# Tuning a nanobody against a BON domain protein

The surface this nanobody covers is one face of a short helix, together with the loop that follows it, on a BON domain-containing protein from Rosistilla. No binding measurements enter this account; every structure and every effect is a prediction.

Target sequence: MRTDIPGTLEVPMRRDLAASPTIDNAYALLASSPHFRYGHHGLTIREDADGSLEIDGRVMSYFLKQAVQEAIRPLGVTIVNRVNVA

Starting nanobody: QVQLVESGGGLVQAGGSLRLSCAASGLTVSTTPMGWFRQAPGKEREFVAAILRGDITFYADSVKGRFTISRDNSKNTQYLQMNSLKPEDTAVYYCAALDSRALRLGFPYAYWGQGTQVTVSS

The two are predicted to dock like this:
Amino acid sequence: MRTDIPGTLEVPMRRDLAASPTIDNAYALLASSPHFRYGHHGLTIREDADGSLEIDGRVMSYFLKQAVQEAIRPLGVTIVNRVNVA
Amino acid sequence: QVQLVESGGGLVQAGGSLRLSCAASGLTVSTTPMGWFRQAPGKEREFVAAILRGDITFYADSVKGRFTISRDNSKNTQYLQMNSLKPEDTAVYYCAALDSRALRLGFPYAYWGQGTQVTVSS
């Protein structure tokens, strides 16, 4: 929610969107995986200063923790997988 | 208000081709990750293809080499070219678009078209 530029607002140029196209692409790839067909249940993806992606959140198995990383791997960036297994 | 309208579906014999179109309004196709999903009767909806920011494309294994996703920014439209069609490709095909506000709320593809039927006969 960052559509607070007065007067001449086009389709939003969000600060968070403009800051990381890679984050958008990562979430889109995560949504392409059959393991996350019904959503990613609050997984959080952040981009570090060096361009690597950090993933946080919780999944129900070690298989799913690996599936998160594999879904995003086509971006070709370093992934730091901090997802917890519940 | 975002609207996605699919067209180009139909009946085609195995080995044939179709091109699906998804005309968008209320969003800019060139900067919005978009994709195609499909659902056959009695099956779960499945991912088909996506065109991401930076024109990165990604395909389900079952369609790689046969389907090509693209977009025409001047027409604000994305396309799915489907070649070498098989009966297994029979499904309703849905155009979908990312909503940046939905990234953390579960499923980031928040905008959907009505679907277009593709039927591939033997």
């Amino acid at each position: 929610m960052r559509t607070d530029i007065p007067g001449t607002l086009e389709v939003p140029m969000r600060r968070d969107l403009a800051a990381s196209p890679t984050i958008d692409n990562a979430y889109a790839l995560l949504a392409s995986s059959p393991h996350f067909r019904y959503g990613h249940h609050g997984l959080t993806i952040r981009e570090d200063a060096d361009g690597s992606l950090e993933i946080d959140g919780r999944v129900m198995s070690y298989f799913l923790k690996q599936a998160v990383q594999e879904a995003i791997r086509p971006l070709g960036v370093t992934i730091v997988n901090r997802v917890n297994v519940a | 208000q975002v609207q996605l309208v699919e067209s180009g579906g139909g009946l085609v014999q195995a080995g044939g081709s179709l091109r699906l179109s998804c005309a968008a309004s209320g969003l800019t196709v060139s900067t919005t990750p978009m994709g195609w999903f499909r659902q056959a009767p009695g099956k779960e909806r499945e991912f088909v293809a996506a065109i991401l920011r930076g024109d990165i494309t990604f395909y389900a294994d079952s369609v790689k080499g046969r389907f090509t996703i693209s977009r025409d920014n001047s027409k604000n439209t994305q396309y799915l070219q489907m070649n070498s069609l098989k009966p297994e490709d029979t499904a309703v095909y849905y155009c979908a678009a990312l909503d940046s506000r939905a990234l953390r709320l579960g499923f980031p593809y928040a905008y959907w078209g009505q679907g277009t039927q593709v039927t591939v006969s033997s």

Residues are numbered sequentially along each chain, not by an antibody scheme. At the start, the binder's CDR2 loop meets the target's Pro21, Asp24, Asn25, Leu29 and Ser32. CDR3 lies across the target's Tyr27, Ala28 and Ala31 and reaches His40, while framework residues Glu44 and Arg45 engage the target's Arg37. Each trial makes several substitutions in the running best, initially the starting nanobody.

## Trial 1: Glu52, Lys53, Tyr58, Val105

Once the binder has glutamate in place of Leu52, lysine in place of Arg53, tyrosine in place of Phe58 and valine in place of Leu105, its predicted binding is much weaker. No reliable pose emerges. Leu52 and Phe58 both rest on the target's Leu29, and a charge beside that hydrophobic side chain may be costly.

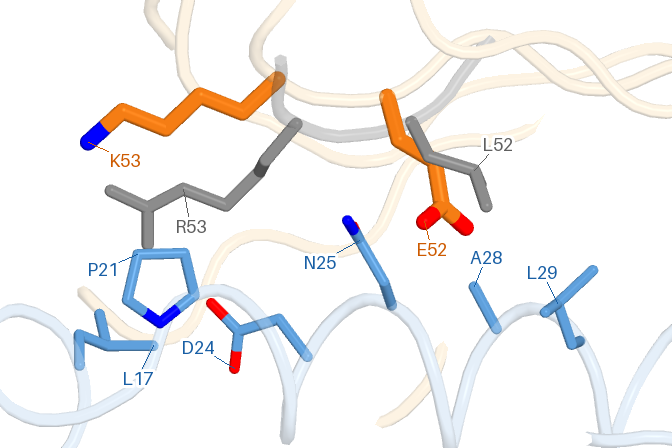
Glu52 and Lys53 near the target's Asp24, Asn25 and Leu29, overlaid on the earlier pose, with old side chains gray, new ones orange and target residues blue. Throughout, dashed lines are the polar contacts of just the one model drawn; the text counts only contacts that most of the models share.

## Trial 2: Asp52, Pro53, Lys104, Tyr107

Carrying aspartate in place of Leu52, proline in place of Arg53, lysine in place of Arg104 and tyrosine in place of Phe107, the binder forms a far weaker predicted interaction, with no settled pose. Position 52 is again charged, and proline cannot reproduce Arg53's salt bridge to the target's Asp24.

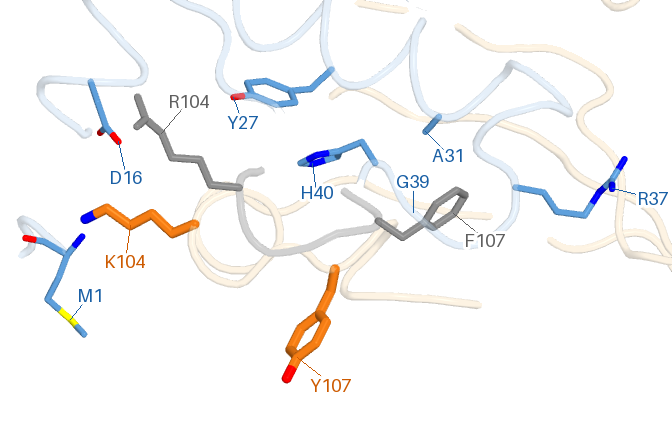
Tyr107 and Lys104 near the target's Tyr27, Ala31 and Arg37, overlaid on the earlier pose.

## Trial 3: Thr52, Val98

Threonine in place of Leu52 with valine in place of Leu98 makes predicted binding much weaker, and the pose is uncertain. The shorter, beta-branched side chains may not reach where the leucines do: the target's Asn25 and Leu29 from position 52, and its Asp24 from 98.

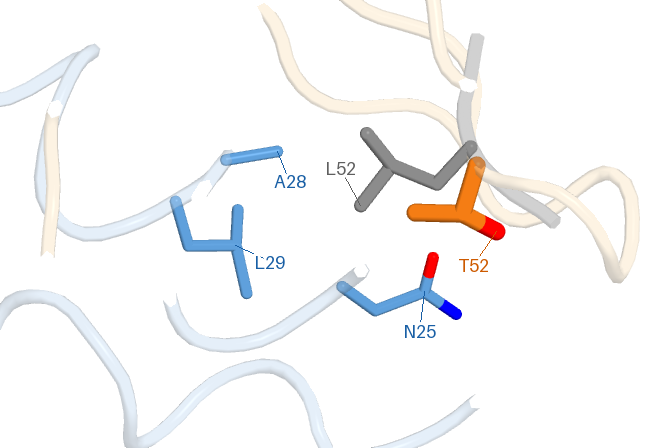
Thr52 near the target's Asn25, Ala28 and Leu29, overlaid on the earlier pose.

## Trial 4: Val52, Val98, Thr100, Pro107

By the model's reckoning, valine in place of both Leu52 and Leu98, threonine in place of Ser100 and proline in place of Phe107 give a much weaker binder. Val52 loses the target's Leu29, Val98 only grazes its Ala28, and Pro107 gives up the phenylalanine's packing. Thr100 gains contact with the target's Asp24, apparently too little to compensate.

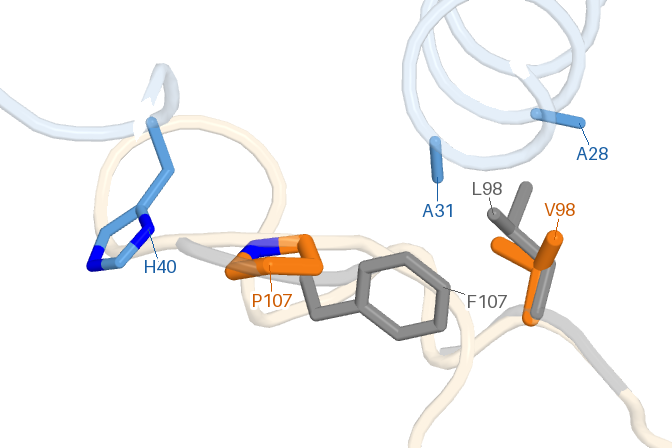
Pro107 and Val98 near the target's Ala28, Ala31 and His40, with the old binder overlaid on the new pose.

## Trial 5: Asn31, Phe105

With asparagine in place of Thr31 and phenylalanine in place of Leu105, the binder's computed affinity is higher, and this variant becomes the running best. Neither position, in CDR1 and CDR3 respectively, touches the target steadily before or after, so their contacts do not explain the gain.

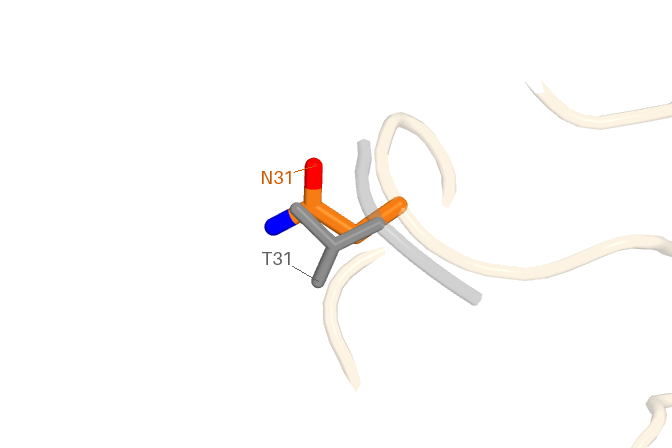
The binder's Asn31, with no target residue close enough to draw.

## Trial 6: Ile52, Val103

Once isoleucine in place of Leu52 and valine in place of Leu103 are introduced, modelled binding becomes much weaker. The pose shifts, and Ile52 loses the target's Leu29, suggesting that shape matters as well as hydrophobicity. Val103 still packs against the target's Tyr27, but the backbone hydrogen bond to its His40 is gone.

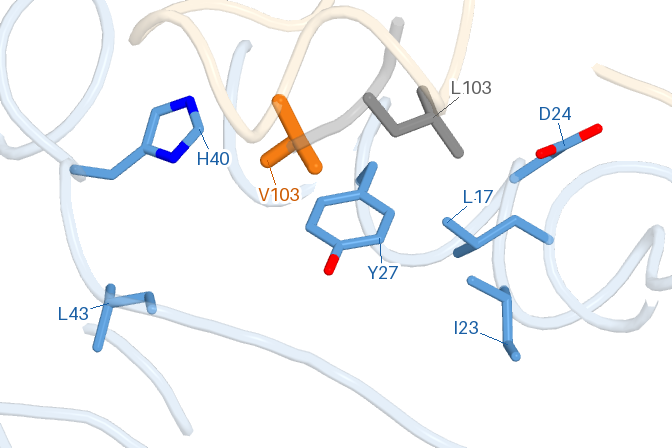
Val103 near the target's Asp24, Tyr27 and His40.

## Trial 7: Leu58, Leu100, Tyr103, Ile108

Carrying leucine in place of both Phe58 and Ser100, tyrosine in place of Leu103 and isoleucine in place of Pro108, the binder is predicted to interact more weakly. Leu58 keeps the target's Leu29 but loses its Ser32 and Pro74. Leu100 cannot donate serine's hydrogen bond to the target's Asp24; Tyr103 supplies one but loses its bond to His40. In the shifted pose, Ile108 merely brushes the target where proline fitted against it.

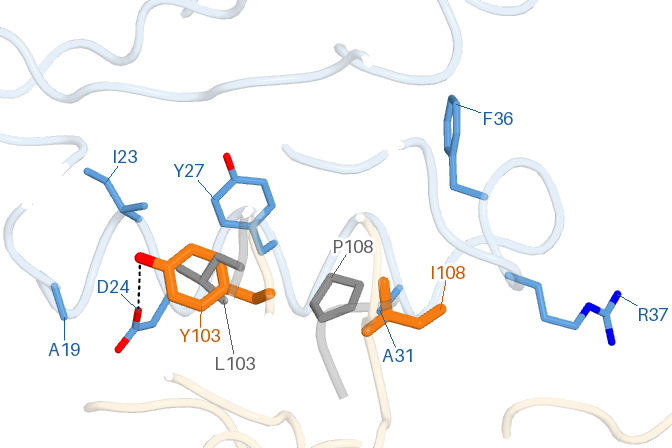
Tyr103 and Ile108 near the target's Asp24, Tyr27 and Ala31.

## Trial 8: Tyr32, Gly107

Tyrosine in place of Thr32 with glycine in place of Phe107 makes predicted binding weaker. Position 32 has no steady contact either way. Glycine removes the ring that lies against the target's Ala31 and Arg37, and as the binder shifts, its Glu44 and Arg45 also lose contacts with Arg37. The missing ring is the likelier cause.

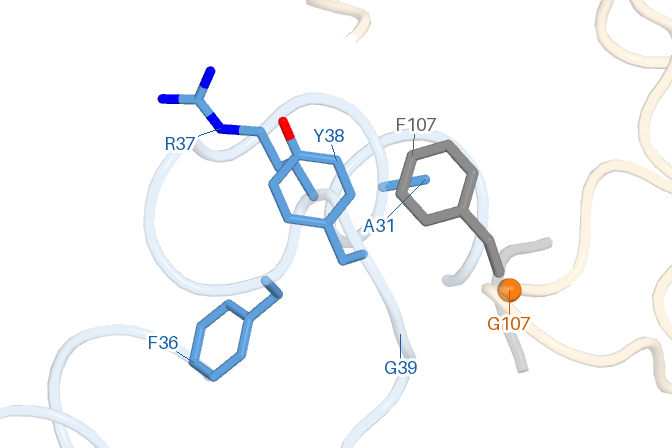
Gly107 near the target's Ala31, Arg37 and Tyr38.

## Trial 9: Asp52, Arg98, Pro106, Tyr107

By the model's reckoning, aspartate in place of Leu52, arginine in place of Leu98, proline in place of Gly106 and tyrosine in place of Phe107 give a far weaker binder, without a dependable pose. Two packing leucines become charged. Proline also lacks an amide hydrogen and restricts the backbone, which may disturb position 106's hydrogen bond to the target's His40.

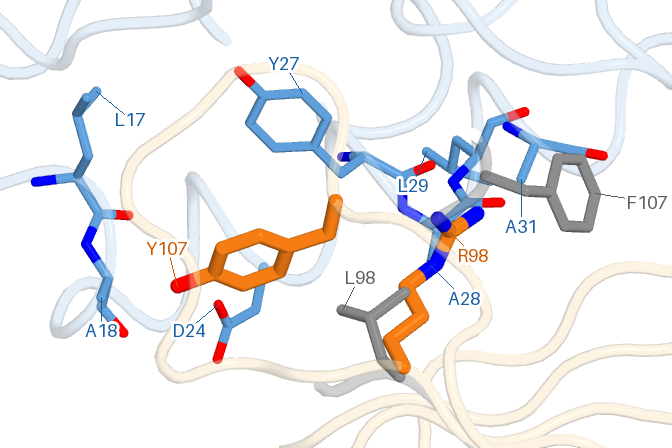
Tyr107 and Arg98 near the target's Asp24, Ala28 and Ala31, overlaid on the earlier pose.

## Trial 10: Trp52, Arg100, Val103, Pro104

With tryptophan in place of Leu52, arginine in place of Ser100, valine in place of Leu103 and proline in place of Arg104, computed affinity is much lower. No trustworthy pose is available to show why. The bulky newcomers may crowd the target's helix around Asp24 and Asn25.

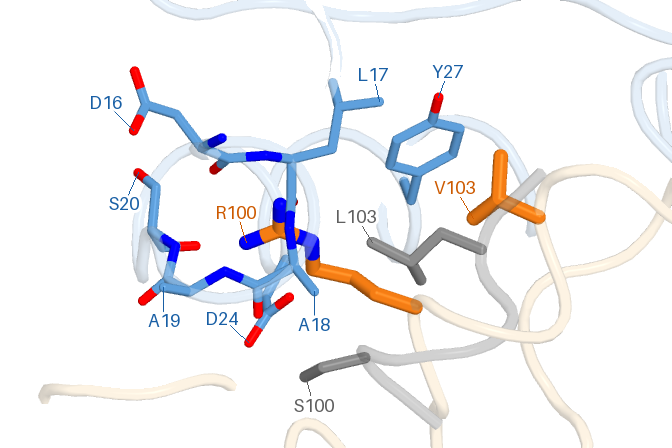
Arg100 and Val103 near the target's Leu17, Asp24 and Tyr27, overlaid on the earlier pose.

## Trial 11: Tyr32, His58, Ala103, Leu105

Once the binder has tyrosine in place of Thr32, histidine in place of Phe58, alanine in place of Leu103 and leucine in place of Phe105, it is predicted to bind more tightly. All four are carried into the new running best, returning position 105 to its original residue.

Tyr32 and Leu105 make no steady contact, and His58 retains only the target's Leu29. Ala103 keeps both the packing on the target's Tyr27 and the backbone bond to its His40. The pose shifts: the binder's Leu98 and Arg104 gain Tyr27 and its Pro33 gains Ala28, while Phe107 trades the target's Ala31 and Arg37 for Tyr38. The smaller alanine may let CDR3 settle around Tyr27, though no substitution can be credited alone.

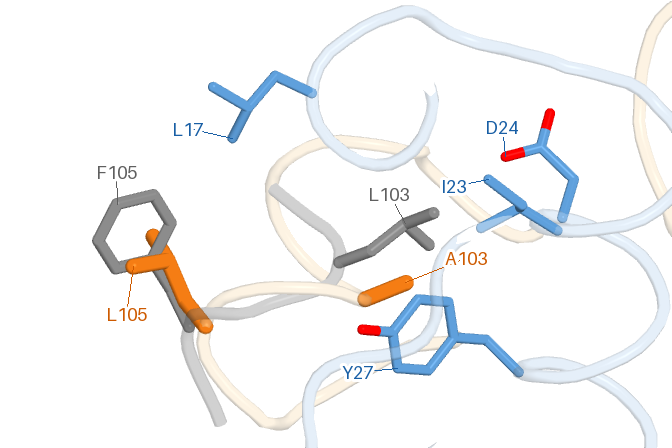
Ala103 and Leu105 near the target's Leu17, Asp24 and Tyr27.

## Trial 12: Gln53, Thr103

Carrying glutamine in place of Arg53 and threonine in place of Ala103, the binder forms a weaker modelled interaction. Neutral glutamine keeps the backbone bond to the target's Asn25 but forfeits the salt bridge to its Asp24. The pose moves, and Thr103 loses the target's Tyr27 and His40, so either substitution could be responsible.

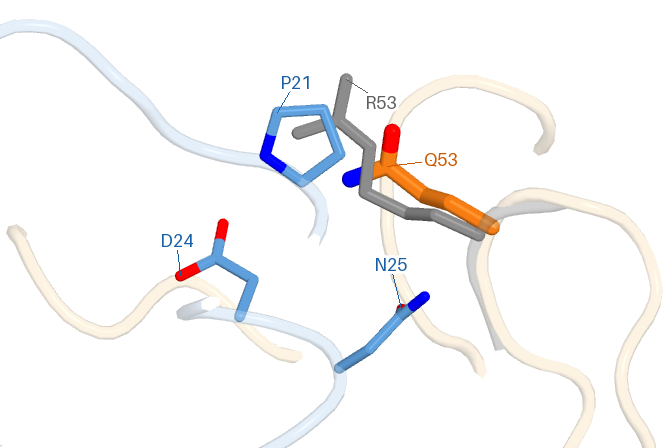
Gln53 near the target's Pro21, Asp24 and Asn25, with the old binder overlaid on the new pose.

## Trial 13: Thr53, Tyr104

Threonine in place of Arg53 with tyrosine in place of Arg104 makes predicted binding weaker. Thr53 adds a hydrogen bond to the target's Asn25 but loses its Pro21 and Asp24. In the running best, Arg104's long side chain lies along the target's Leu17 and Tyr27 and bonds to the backbone of its Ala18. Tyrosine, in a shifted pose, holds none of these.

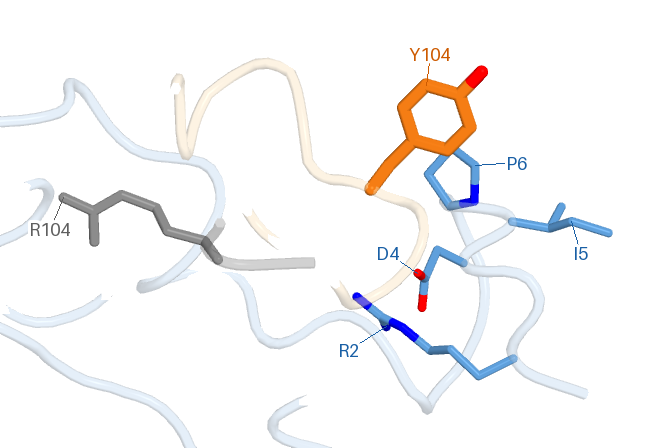
Tyr104 near the target's Arg2, Asp4 and Ile5, with the old binder overlaid on the new pose.

## Trial 14: Lys53, Arg56, Thr103, Tyr107

By the model's reckoning, lysine in place of Arg53, arginine in place of Ile56, threonine in place of Ala103 and tyrosine in place of Phe107 give a much weaker binder. Lys53 preserves the salt bridge, and Arg56 gains a bond to the backbone of the target's Leu75. The trouble probably lies in CDR3, where Thr103 and Gly106 lose their backbone bonds to the target's His40 and Tyr107 only skims its Tyr38.

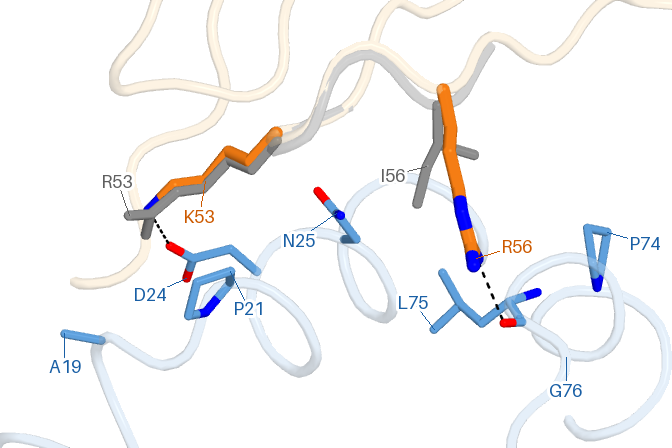
Lys53 and Arg56 near the target's Asp24, Asn25 and Leu75.

## Trial 15: Phe58, Arg107

With phenylalanine in place of His58 and arginine in place of Phe107, the binder's expected affinity is lower. Phe58 regains the target's Ser32, but the pose shifts and Arg107 leaves its Tyr38 for Leu9. A positive charge may sit poorly near the target's Arg37.

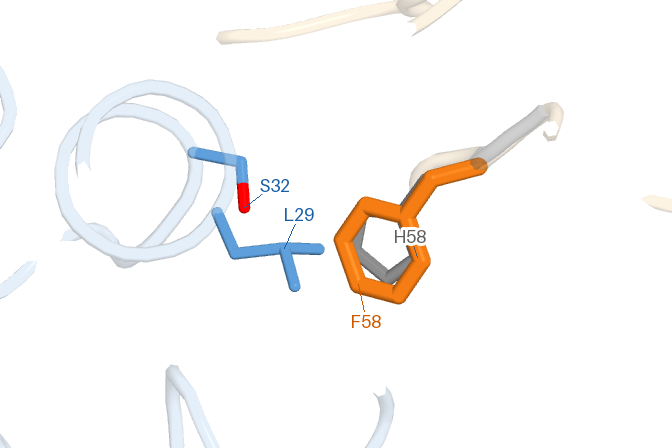
Phe58 near the target's Leu29 and Ser32, with the old binder overlaid on the new pose.

## Trial 16: Arg33, Ile52, Lys103, Glu106

Once the binder has arginine in place of Pro33, isoleucine in place of Leu52, lysine in place of Ala103 and glutamate in place of Gly106, predicted binding is far weaker and the pose unresolved. Three small residues facing the target's Ala28, Tyr27 and His40 become long and charged, probably more than these close contacts can accommodate.

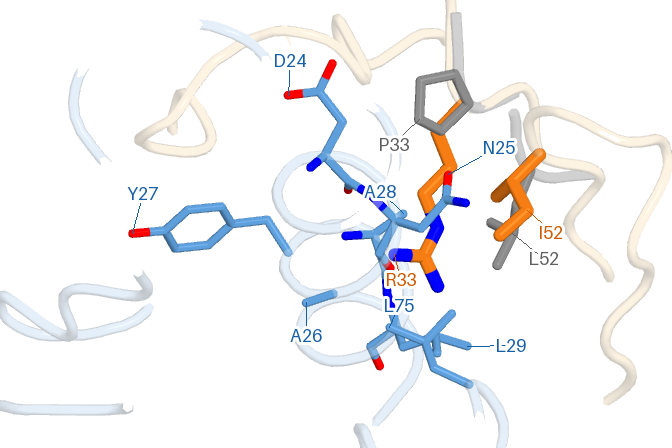
Arg33 and Ile52 near the target's Asp24, Ala28 and Leu29, overlaid on the earlier pose.

## Trial 17: Asn33, Leu58, Leu103, Leu109

Carrying asparagine in place of Pro33 and leucine in place of His58, Ala103 and Tyr109, the binder forms a much weaker predicted interaction, with no convincing pose. The rings of Pro33 and Tyr109 both cover the target's Ala28, and their replacements may fit this flat patch less well.

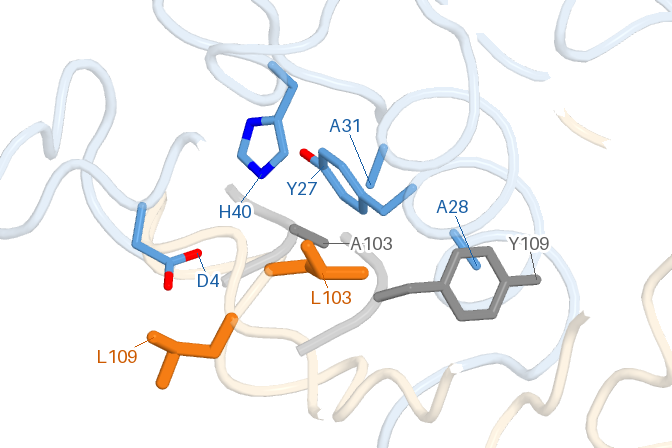
Leu103 and Leu109 near the target's Tyr27, Ala28 and Ala31.

## Trial 18: Leu33, Ala98, Leu103, Gly107

Leucine in place of both Pro33 and Ala103, with alanine in place of Leu98 and glycine in place of Phe107, makes modelled binding weaker. Leu103 keeps the bond to the target's His40, but Leu33 loses its Asp24, and neither Ala98 nor Gly107 holds a steady contact. Lost packing is a plausible cause, since Leu98 alone spans the target's Asp24, Tyr27 and Ala28.

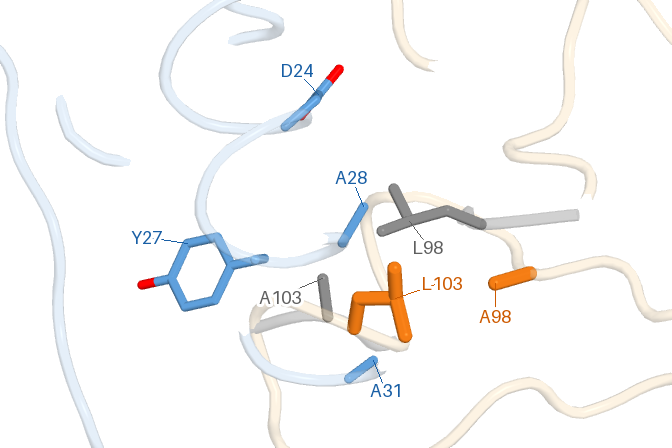
Leu103 and Ala98 near the target's Asp24, Tyr27 and Ala28.

## Trial 19: Val52, Trp53

By the model's reckoning, valine in place of Leu52 and tryptophan in place of Arg53 give a weaker binder. Valine again falls short of the target's Leu29. Tryptophan packs against the target's Pro21 and Asn25 but has no charge to pair with its Asp24.

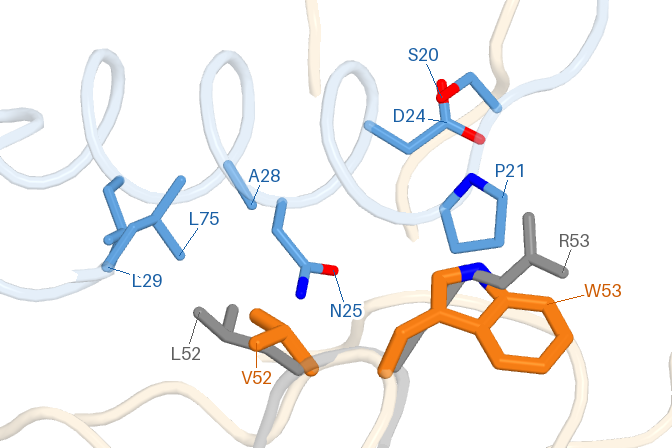
Trp53 and Val52 near the target's Pro21, Asp24, Asn25 and Leu29.

## The overall best design

The best design comes from trial 11 and differs from the start by Asn31, Tyr32, His58 and Ala103. Its predicted binding is far stronger, and its interface is modelled with confidence.

Final nanobody: QVQLVESGGGLVQAGGSLRLSCAASGLTVSNYPMGWFRQAPGKEREFVAAILRGDITHYADSVKGRFTISRDNSKNTQYLQMNSLKPEDTAVYYCAALDSRAARLGFPYAYWGQGTQVTVSS

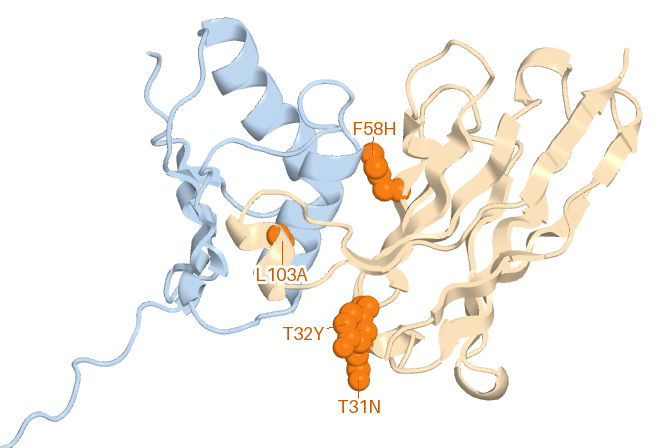
The final complex, with the target pale blue, the binder pale orange and side chains that differ from the start as orange spheres.

## What this target wants from a binder

Because substitutions always come in groups, these preferences are inferences. Along the target's helix, the predictions favor compact nonpolar packing: the binder's Pro33, Leu98, Pro108 and Tyr109 over Tyr27, Ala28 and Ala31, and its Leu52 reaching Leu29. Histidine at 58 suffices as a second contact with Leu29. The target's Asp24 is best met by a positive charge at 53 and a small hydrogen-bond donor at 100.

In CDR3, the predictions favor alanine at 103 and glycine at 106, whose backbones bond to the target's His40, along with arginine at 104 and phenylalanine at 107. They disfavor any tested replacement of Leu52, shortening Leu98, beta-branched residues at 103, and long charged side chains where small residues meet the target closely.